Minibinder variants against a TetR family transcriptional regulator from Actinomycetes

Target sequence: MPTTREDGRKPRLSRERVLAAAVEIADRDGIEALTIRALADHVGTKPMSIYHHVAGKEVLLDGMVDIVFSEIEKPPVELEWRDALRVRCRSAREVLARHQWSVPLLESRHHPGPELLAHHEAVLATLDRAGMPLPLVAHAYAVLDSFVYGFAMQEANLAVQSGEADAELAEEIAAAFDPGAYPMMTRFAMEHAMRPDFNFGDSFDYGLDLLLDGLARALREEGA

Starting minibinder, 63 residues: KISLLDLLALKNMVEFKKEYNGLDYSKEDVHVDEDGDVVVSDKAKEFFKKFIKDFAEYARENA

Structure prediction before any mutation:
């Protein structure tokens, strides 16, 4: 008979459960709400028990980022490299939209976990399979990730915390912005951005296709 | 740091625009003239102000 908590007892605490709970707190309340105490309360344990699994805030963040990478679809090996990278980049955008707190953290991990490393390996392997020489692989990787992360950062900023914050921003702009002083911004707004069919998010596929087409051209010019 | 372009791209703005019936202005109100200069009429300025105000009300009601 296991001690498996069949009668409603909590499962044993593990590193994986601590990290999953941390992600839940960050998703719900933002990264600033994540403390050892909040985490302990969430899982129903004492703060010292958390420390046995996670030695500090940076280790916690490293593990949380690794969970985010575990959710991103790797480039499918059966697809042509542009289609494979499109699948991966669209998945990364969607995952980062669900974990917006993670976007500023992705570039600053000193101790990348196994899911992050496996993901980057898969991306590099896809570019190599395309026949890219290593200097082009480096450019492609940098350009694609800069685009995806930059877009995700901008989308995170556009998903404002509350309707009151959005209203306050609107009122500040209405009070301060002179449409006559910035005629091109006003024209862009009125002729395009204020129309119902404008969505900033539509630029993701547009930009991704430009980048993939440009990389395909660069590969052909390498003498392929 | 936060600009008009950021405001117009907000998630709530995308939803607001789907149902907003106040988009009513003409090419004479915002256009490029014969000299290549962008012209913004007083009517266009008033419309822009109303649009932003109406969004603020929408955002509070849909908070």
């Amino acid at each position: 008979m296991p001690t498996t908590r069949e009668d409603g007892r909590k499962p044993r605490l593990s590193r994986e459960r601590v990290l999953a709970a941390a992600v839940e707190i960050a998703d719900r309340d933002g990264i600033e709400a994540l403390t050892i105490r909040a985490l302990a309360d969430h899982v129903g344990t004492k703060p010292m028990s958390i420390y046995h699994h996670v030695a500090g805030k940076e280790v916690l963040l490293d593990g949380m980022v690794d969970i985010v990478f575990s959710e991103i679809e790797k480039p499918p090996v059966e697809l042509e490299w542009r289609d494979a990278l499109r699948v991966r980049c669209r998945s990364a955008r969607e995952v980062l939209a669900r974990h917006q707190w993670s976007v500023p953290l992705l570039e600053s991990r000193h101790h990348p976990g196994p899911e992050l490393l496996a993901h980057h390996e898969a991306v590099l392997a896809t570019l190599d399979r395309a026949g890219m020489p290593l200097p082009l692989v480096a450019h492609a990787y940098a350009v694609l990730d800069s685009f995806v992360y930059g877009f995700a950062m901008q989308e995170a900023n556009l998903a404002v915390q509350s309707g009151e914050a959005d209203a306050e921003l609107a009122e500040e702009i209405a009070a301060a912005f002179d449409p006559g002083a910035y005629p091109m911004m006003t024209r862009f707004a009125m002729e395009h951005a204020m129309r119902p069919d404008f969505n900033f998010g539509d630029s993701f596929d547009y930009g991704l296709d430009l980048l993939l087409d440009g990389l395909a051209r660069a590969l052909r010019e390498e003498g392929a | 740091k936060i600009s008009l372009l950021d405001l117009l791209a907000l998630k709530n703005m995308v939803e607001f625009k789907k149902e907003y019936n106040g988009l009513d202005y003409s090419k004479e109100d915002v256009h490029v003239d014969e000299d290549g200069d962008v012209v913004v009429s007083d009517k266009a300025k008033e419309f822009f102000k109303k649009f932003i105000k109406d969004f603020a009300e929408y955002a509070r009601e849909n908070a």

The site was a mostly helical stretch of the target running from Leu158 to Phe200. Binder helix 1 lay against nonpolar target residues, including Leu169, Ile173, Met185 and Phe188. Binder helix 3 ran from the target's Met190 and Met194 across a row of its small residues, Ala174, Ala170, Ala167 and Gly163. The binder's two strands covered the target around Pro183 and Arg187, while binder helix 2 reached the target's Asp166 and its loop around Pro196.

All structures and binding effects described here came from computation and would have to be checked by experiment. Each variant was compared with the reference, meaning the best design up to that point.

1. Leu5Ile altered a residue of binder helix 1 that rested on the target's Phe188. Bearing this substitution, the binder was predicted to bind with about the same strength, and Leu5 was kept. Ile5 touched the target's Met185 as well as Phe188, while binder Ala9 lost contact with target Phe200. This nonpolar patch appeared to accept either branching pattern.

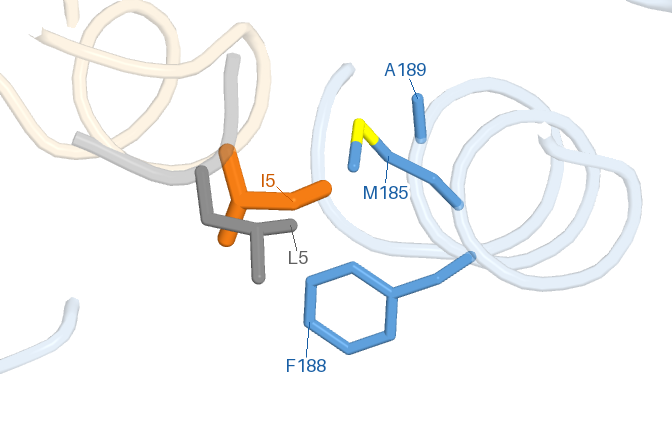
Leu5Ile beside target Met185, Phe188 and Ala189, with the old side chain in gray, the new one in orange and target residues in blue. In every panel, a dashed line is a polar contact in that particular model; the text follows the consensus of the predictions, so the two can differ.

2. Ile52Arg replaced a side chain of binder helix 3 that lay on the target's Ala170 and Ala174. The computed verdict was greatly reduced binding, and the reference stood. The variant could not be placed on the target with confidence. A long, charged side chain probably fitted poorly against alanines, which offer nothing to make up for the water a charge sheds on burial.

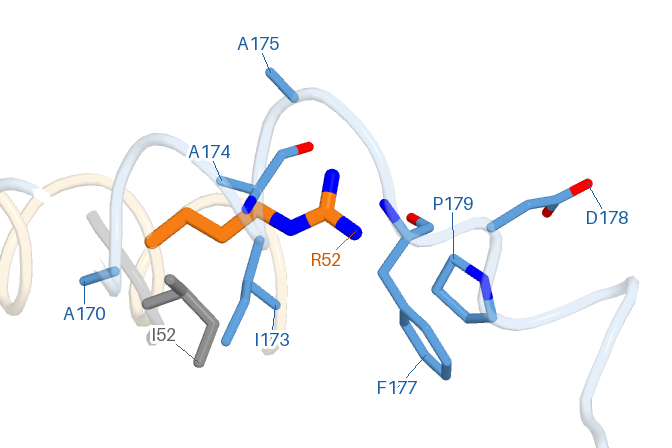
Ile52Arg laid onto the reference pose, near target Ala170, Ile173, Ala174 and Phe177.

3. Ala56Val enlarged a residue of binder helix 3 that touched the target's Ala167. Modeling suggested that the binder lost affinity, so Ala56 stayed. No reliable binding geometry emerged. The helices may have approached too closely here for a larger side chain, and valine also favors a helix less than alanine does.

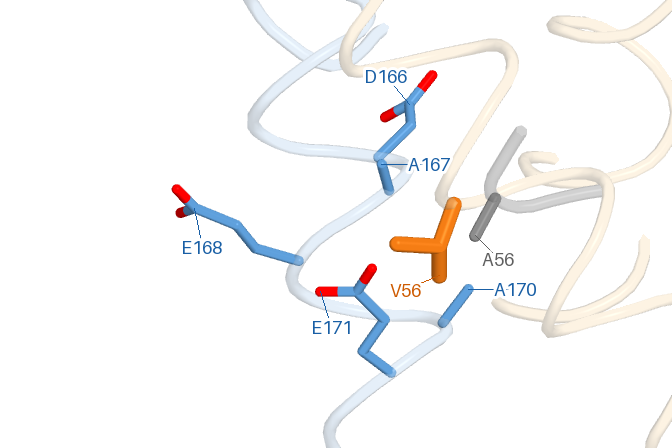
Ala56Val laid onto the reference pose, near target Ala167, Ala170 and Glu171.

4. Leu10Thr changed a binder loop residue that contacted the target's Leu158, Val160 and Asp166. Introducing it raised the predicted affinity, and this variant became the reference. Thr10 gave up the nonpolar partners but stayed against target Asp166 and formed a hydrogen bond with it. A polar side chain plausibly suited that carboxylate better than leucine had. Packing also shifted elsewhere: the target's Ile173, for example, now met binder Ile52 instead of Leu7.

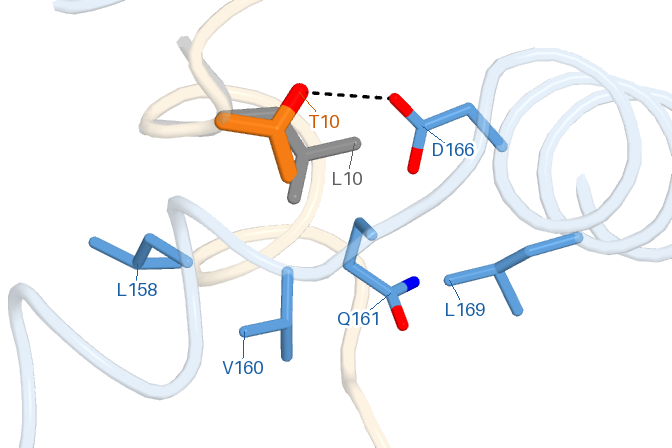
Leu10Thr with target Leu158, Val160 and Asp166.

5. Phe51Leu removed an aromatic ring in binder helix 3 that lay against the target's Met194. The substitution was expected to lower affinity and was not kept. Leu51 still reached Met194, but binder Phe48 lost that contact, and the binder's strands lost some packing on target Arg187 and Met190. Despite new contacts elsewhere, the smaller leucine seemed less able to support the cluster around the methionine.

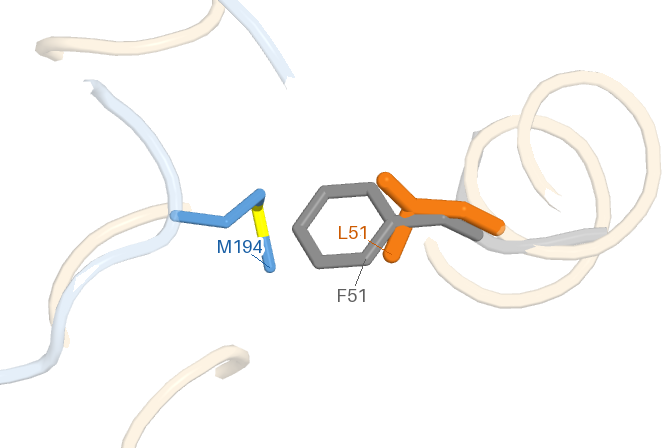
Phe51Leu with target Met194.

6. Leu5Asp put a carboxylate where the binder's leucine met the target's Phe188. This variant's modeled binding was far weaker than that of the reference, and it was set aside. Its position on the target was uncertain. Since isoleucine had been tolerated, the likely problem was trading a nonpolar side chain for a short, charged one beside an aromatic ring.

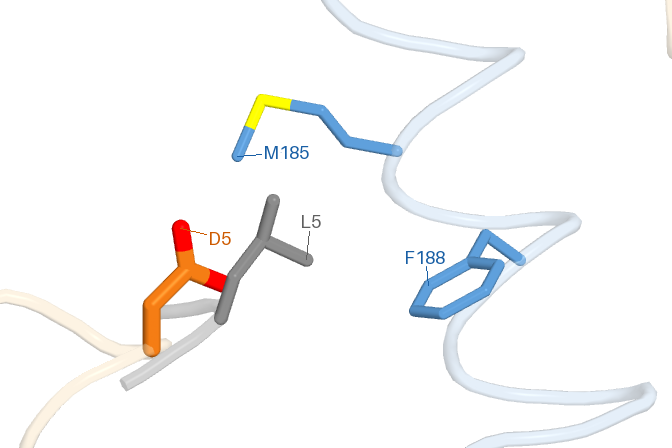
Leu5Asp laid onto the reference pose, near target Met185 and Phe188.

7. Ala63Ser added a hydroxyl to the binder's C-terminal residue, which touched the target's Gly163 and Glu164. With this substitution, predicted binding strength was essentially unchanged, and Ala63 was retained. Ser63 had the same partners, probably because a chain end leaves room for a small addition. Elsewhere, binder Leu7 regained target Ile173, and binder Thr10 lost its hydrogen bond to target Asp166.

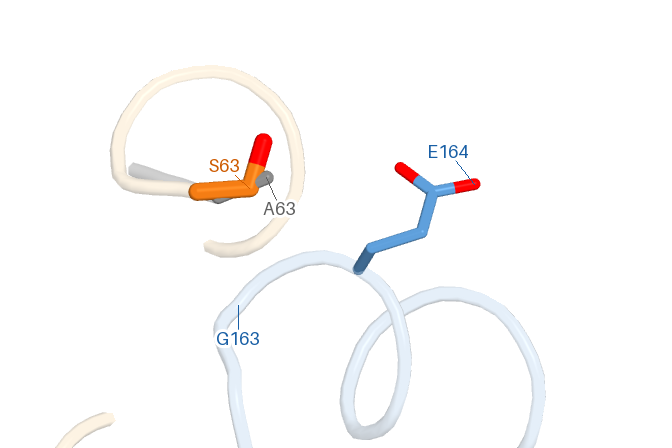
Ala63Ser with target Gly163 and Glu164.

8. Thr10His replaced the binder threonine that touched and hydrogen-bonded to the target's Asp166. The modeled verdict was roughly unchanged binding, so Thr10 remained. His10 preserved the hydrogen bond and reached target Leu158 and Gln161, while binder Lys11 formed a backbone hydrogen bond with Leu158. The added contacts brought no clear benefit, suggesting that polarity mattered more than size at this position.

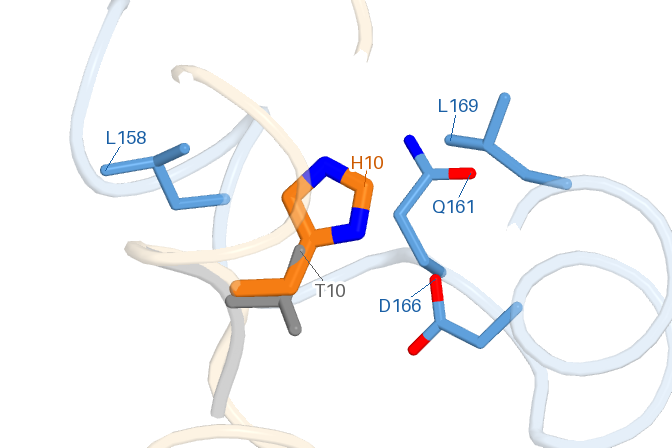
Thr10His with target Leu158, Gln161 and Asp166.

9. Val30Leu lengthened a side chain of binder strand 1 that sat against the target's Arg187 and Met190. Modeling indicated a gain in affinity, and the substitution joined Thr10 in the reference. Leu30 kept both partners and extended to target Glu191, so its longer reach probably covered this helix face better. Binder Leu7 regained target Ile173, while binder Ala44 left target Met190. The hydrogen bond from binder Thr10 to target Asp166 also disappeared and was apparently dispensable.

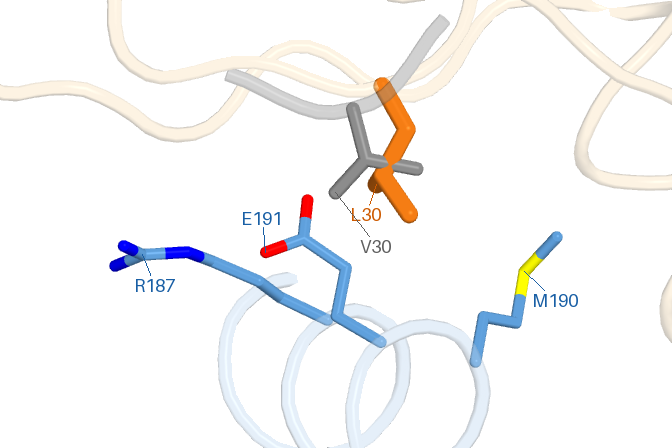
Val30Leu with target Arg187, Met190 and Glu191.

10. Tyr25Leu changed a binder loop residue that lay on the target's Met190 and hydrogen-bonded to both its backbone and target Arg195. Introducing the leucine lowered the computed affinity, and Tyr25 was kept. Leu25 only grazed Met190, and binder Leu30 lost contact with target Arg187. The position likely needed tyrosine's length and hydroxyl, neither of which leucine could supply.

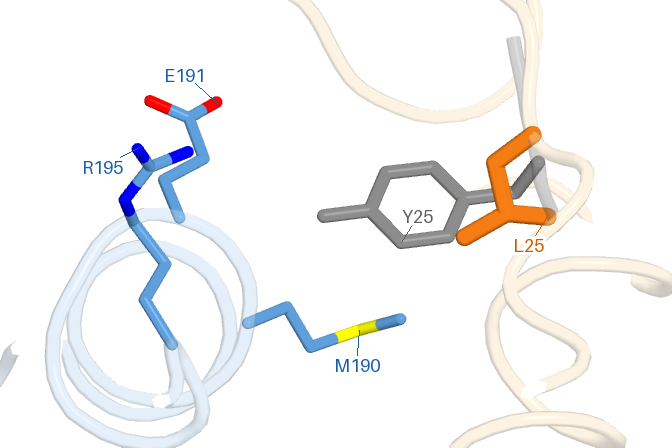
Tyr25Leu with target Met190, Glu191 and Arg195.

11. Ala59Lys placed a long, basic side chain in binder helix 3, where alanine nestled against the target's Gly163, Asp166 and Ala167. It was expected to lower affinity sharply and was not carried forward. Lys59 touched only Asp166 and formed no salt bridge with it. A space suited to a methyl group probably could not hold lysine, even with an opposite charge nearby.

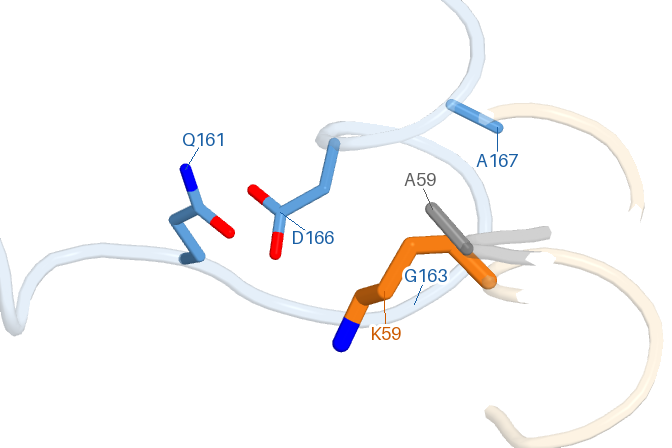
Ala59Lys with target Gly163, Asp166 and Ala167.

12. Lys17Ala shortened a residue of binder helix 2. The lysine had hydrogen-bonded to the target backbone at Ala193, Arg195 and Phe198 and lain along Met194, Arg195 and Pro196. The variant's predicted binding was weaker than that of the reference, which stayed in place. Ala17 retained only the contact with target Met194. Lysine's ammonium group can donate hydrogen bonds to backbone carbonyls exposed at the end of a helix, and losing these was a likely cause.

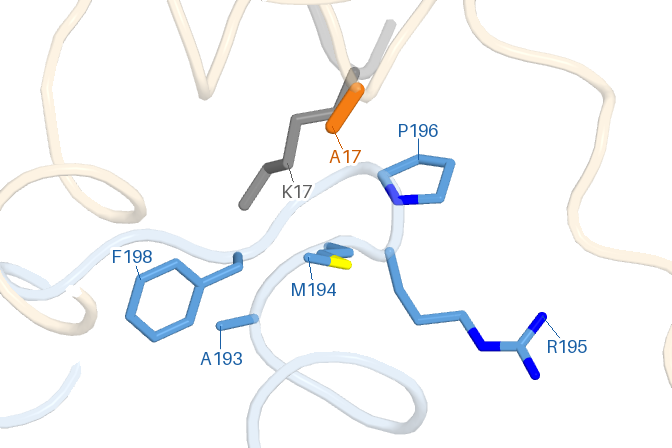
Lys17Ala with target Ala193, Met194, Arg195, Pro196 and Phe198.

13. Leu7Arg introduced a charge into binder helix 1, where leucine contacted the target's Asp166, Leu169, Ala170 and Ile173. Bearing this substitution, the binder was predicted to bind much less strongly, so Leu7 stayed. Arg7 kept only Leu169, and binder Ile2 shifted from that residue to target Asn157 and Gln161. The largely nonpolar surface seemed unable to accommodate arginine, and a new hydrogen bond from binder Asp6 to target Gln154 did not compensate.

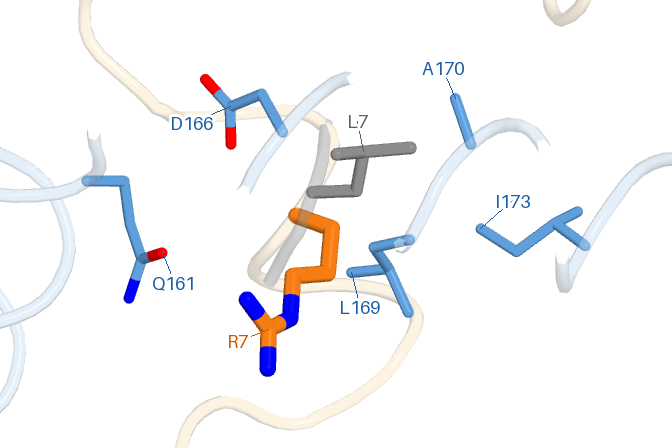
Leu7Arg with target Asp166, Leu169, Ala170 and Ile173.

14. Ala56Met lengthened a binder residue that by then made only glancing contact with the target's Ala167, Ala170 and Glu171. The computed verdict was reduced binding, and the reference was unchanged. Met56 settled against all of these residues, so the contacts alone did not explain the loss. Taken with Ala56Val, the result suggested a preference for a small side chain between the helices.

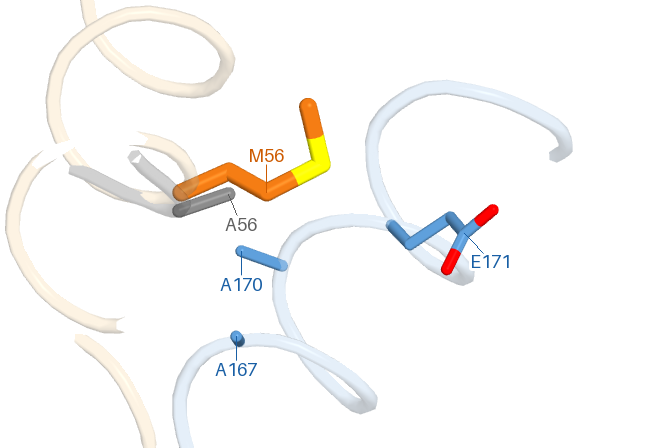
Ala56Met with target Ala167, Ala170 and Glu171.

15. Lys17Val put a branched, nonpolar residue in place of the binder lysine that bonded to the target backbone at Ala193, Arg195 and Phe198. Modeling suggested a loss of affinity, and Lys17 was retained. Val17 preserved the packing against target Met194, Arg195 and Pro196 but none of the hydrogen bonds. Together with Lys17Ala, this pointed to the ammonium group as the important feature.

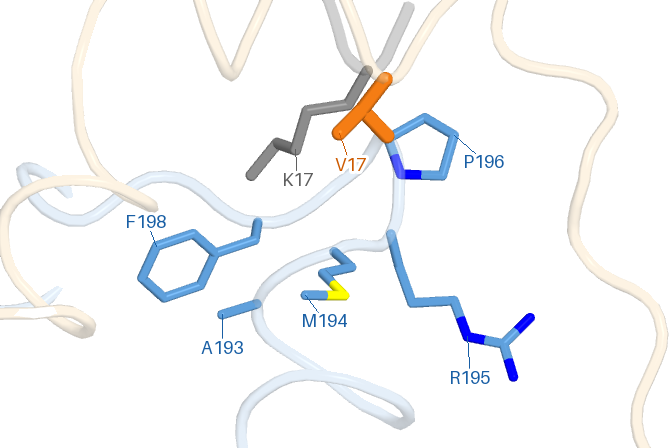
Lys17Val with target Ala193, Met194, Arg195, Pro196 and Phe198.

16. Phe47Ile replaced a ring in binder helix 3 that rested on the target's Met190. Introducing it raised the predicted affinity, and the variant became the reference. Ile47 still touched Met190, binder Ala44 returned to that methionine, and binder Tyr25 gained a hydrogen bond to target Glu191. The smaller side chain may have let its neighbors settle closer to the target helix.

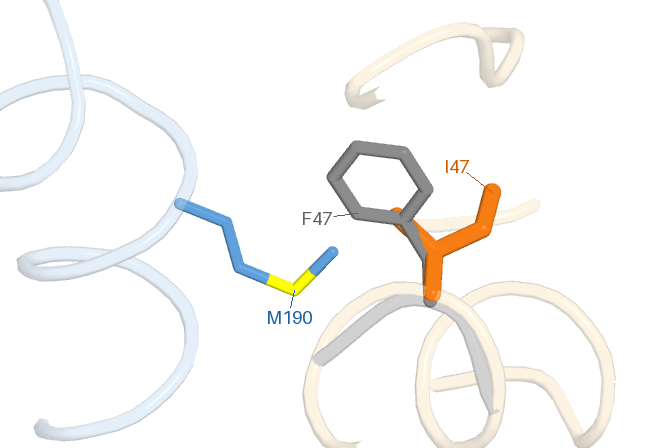
Phe47Ile with target Met190.

The best design overall was variant 16, which combined Leu10Thr, Val30Leu and Phe47Ile. Its predicted binding was far better than that of the starting design, and its interface was modeled with confidence.

Final sequence: KISLLDLLATKNMVEFKKEYNGLDYSKEDLHVDEDGDVVVSDKAKEIFKKFIKDFAEYARENA

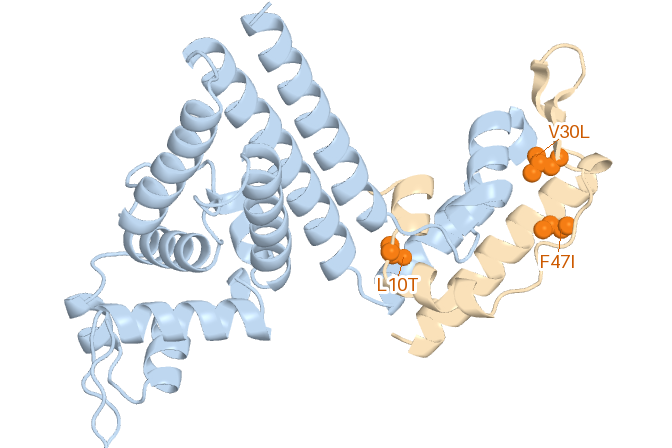
The whole final complex, with the target in pale blue, the binder in pale orange and the side chains of Leu10Thr, Val30Leu and Phe47Ile as orange spheres.

Against this target, the predictions favored a nonpolar core, with leucine or isoleucine at binder position 5 on target Phe188, and binder Leu7 and Ile52 over target Ala170 and Ile173. Binder Leu4, Leu8, Phe48 and Phe55 also lined this core but were not varied. Around the target's Met190 and Met194, the preferred size depended on the binder position: leucine over valine at 30, isoleucine over phenylalanine at 47, and phenylalanine over leucine at 51.

The favored polar residues on the binder were Lys17, for the target backbone at Ala193, Arg195 and Phe198, and Tyr25, for target Met190, Glu191 and Arg195. Binder position 10, beside target Asp166, did about equally well with threonine or histidine, and position 63 with alanine or serine.

The predictions argued against removing the hydrogen-bonding groups at binder positions 17 and 25, and against enlarging Ala56 or Ala59 where the binder's helix passed close to target Ala167. The largest predicted losses all came from placing a charged side chain at a nonpolar or closely fitted binder position, namely 5, 7, 52 or 59.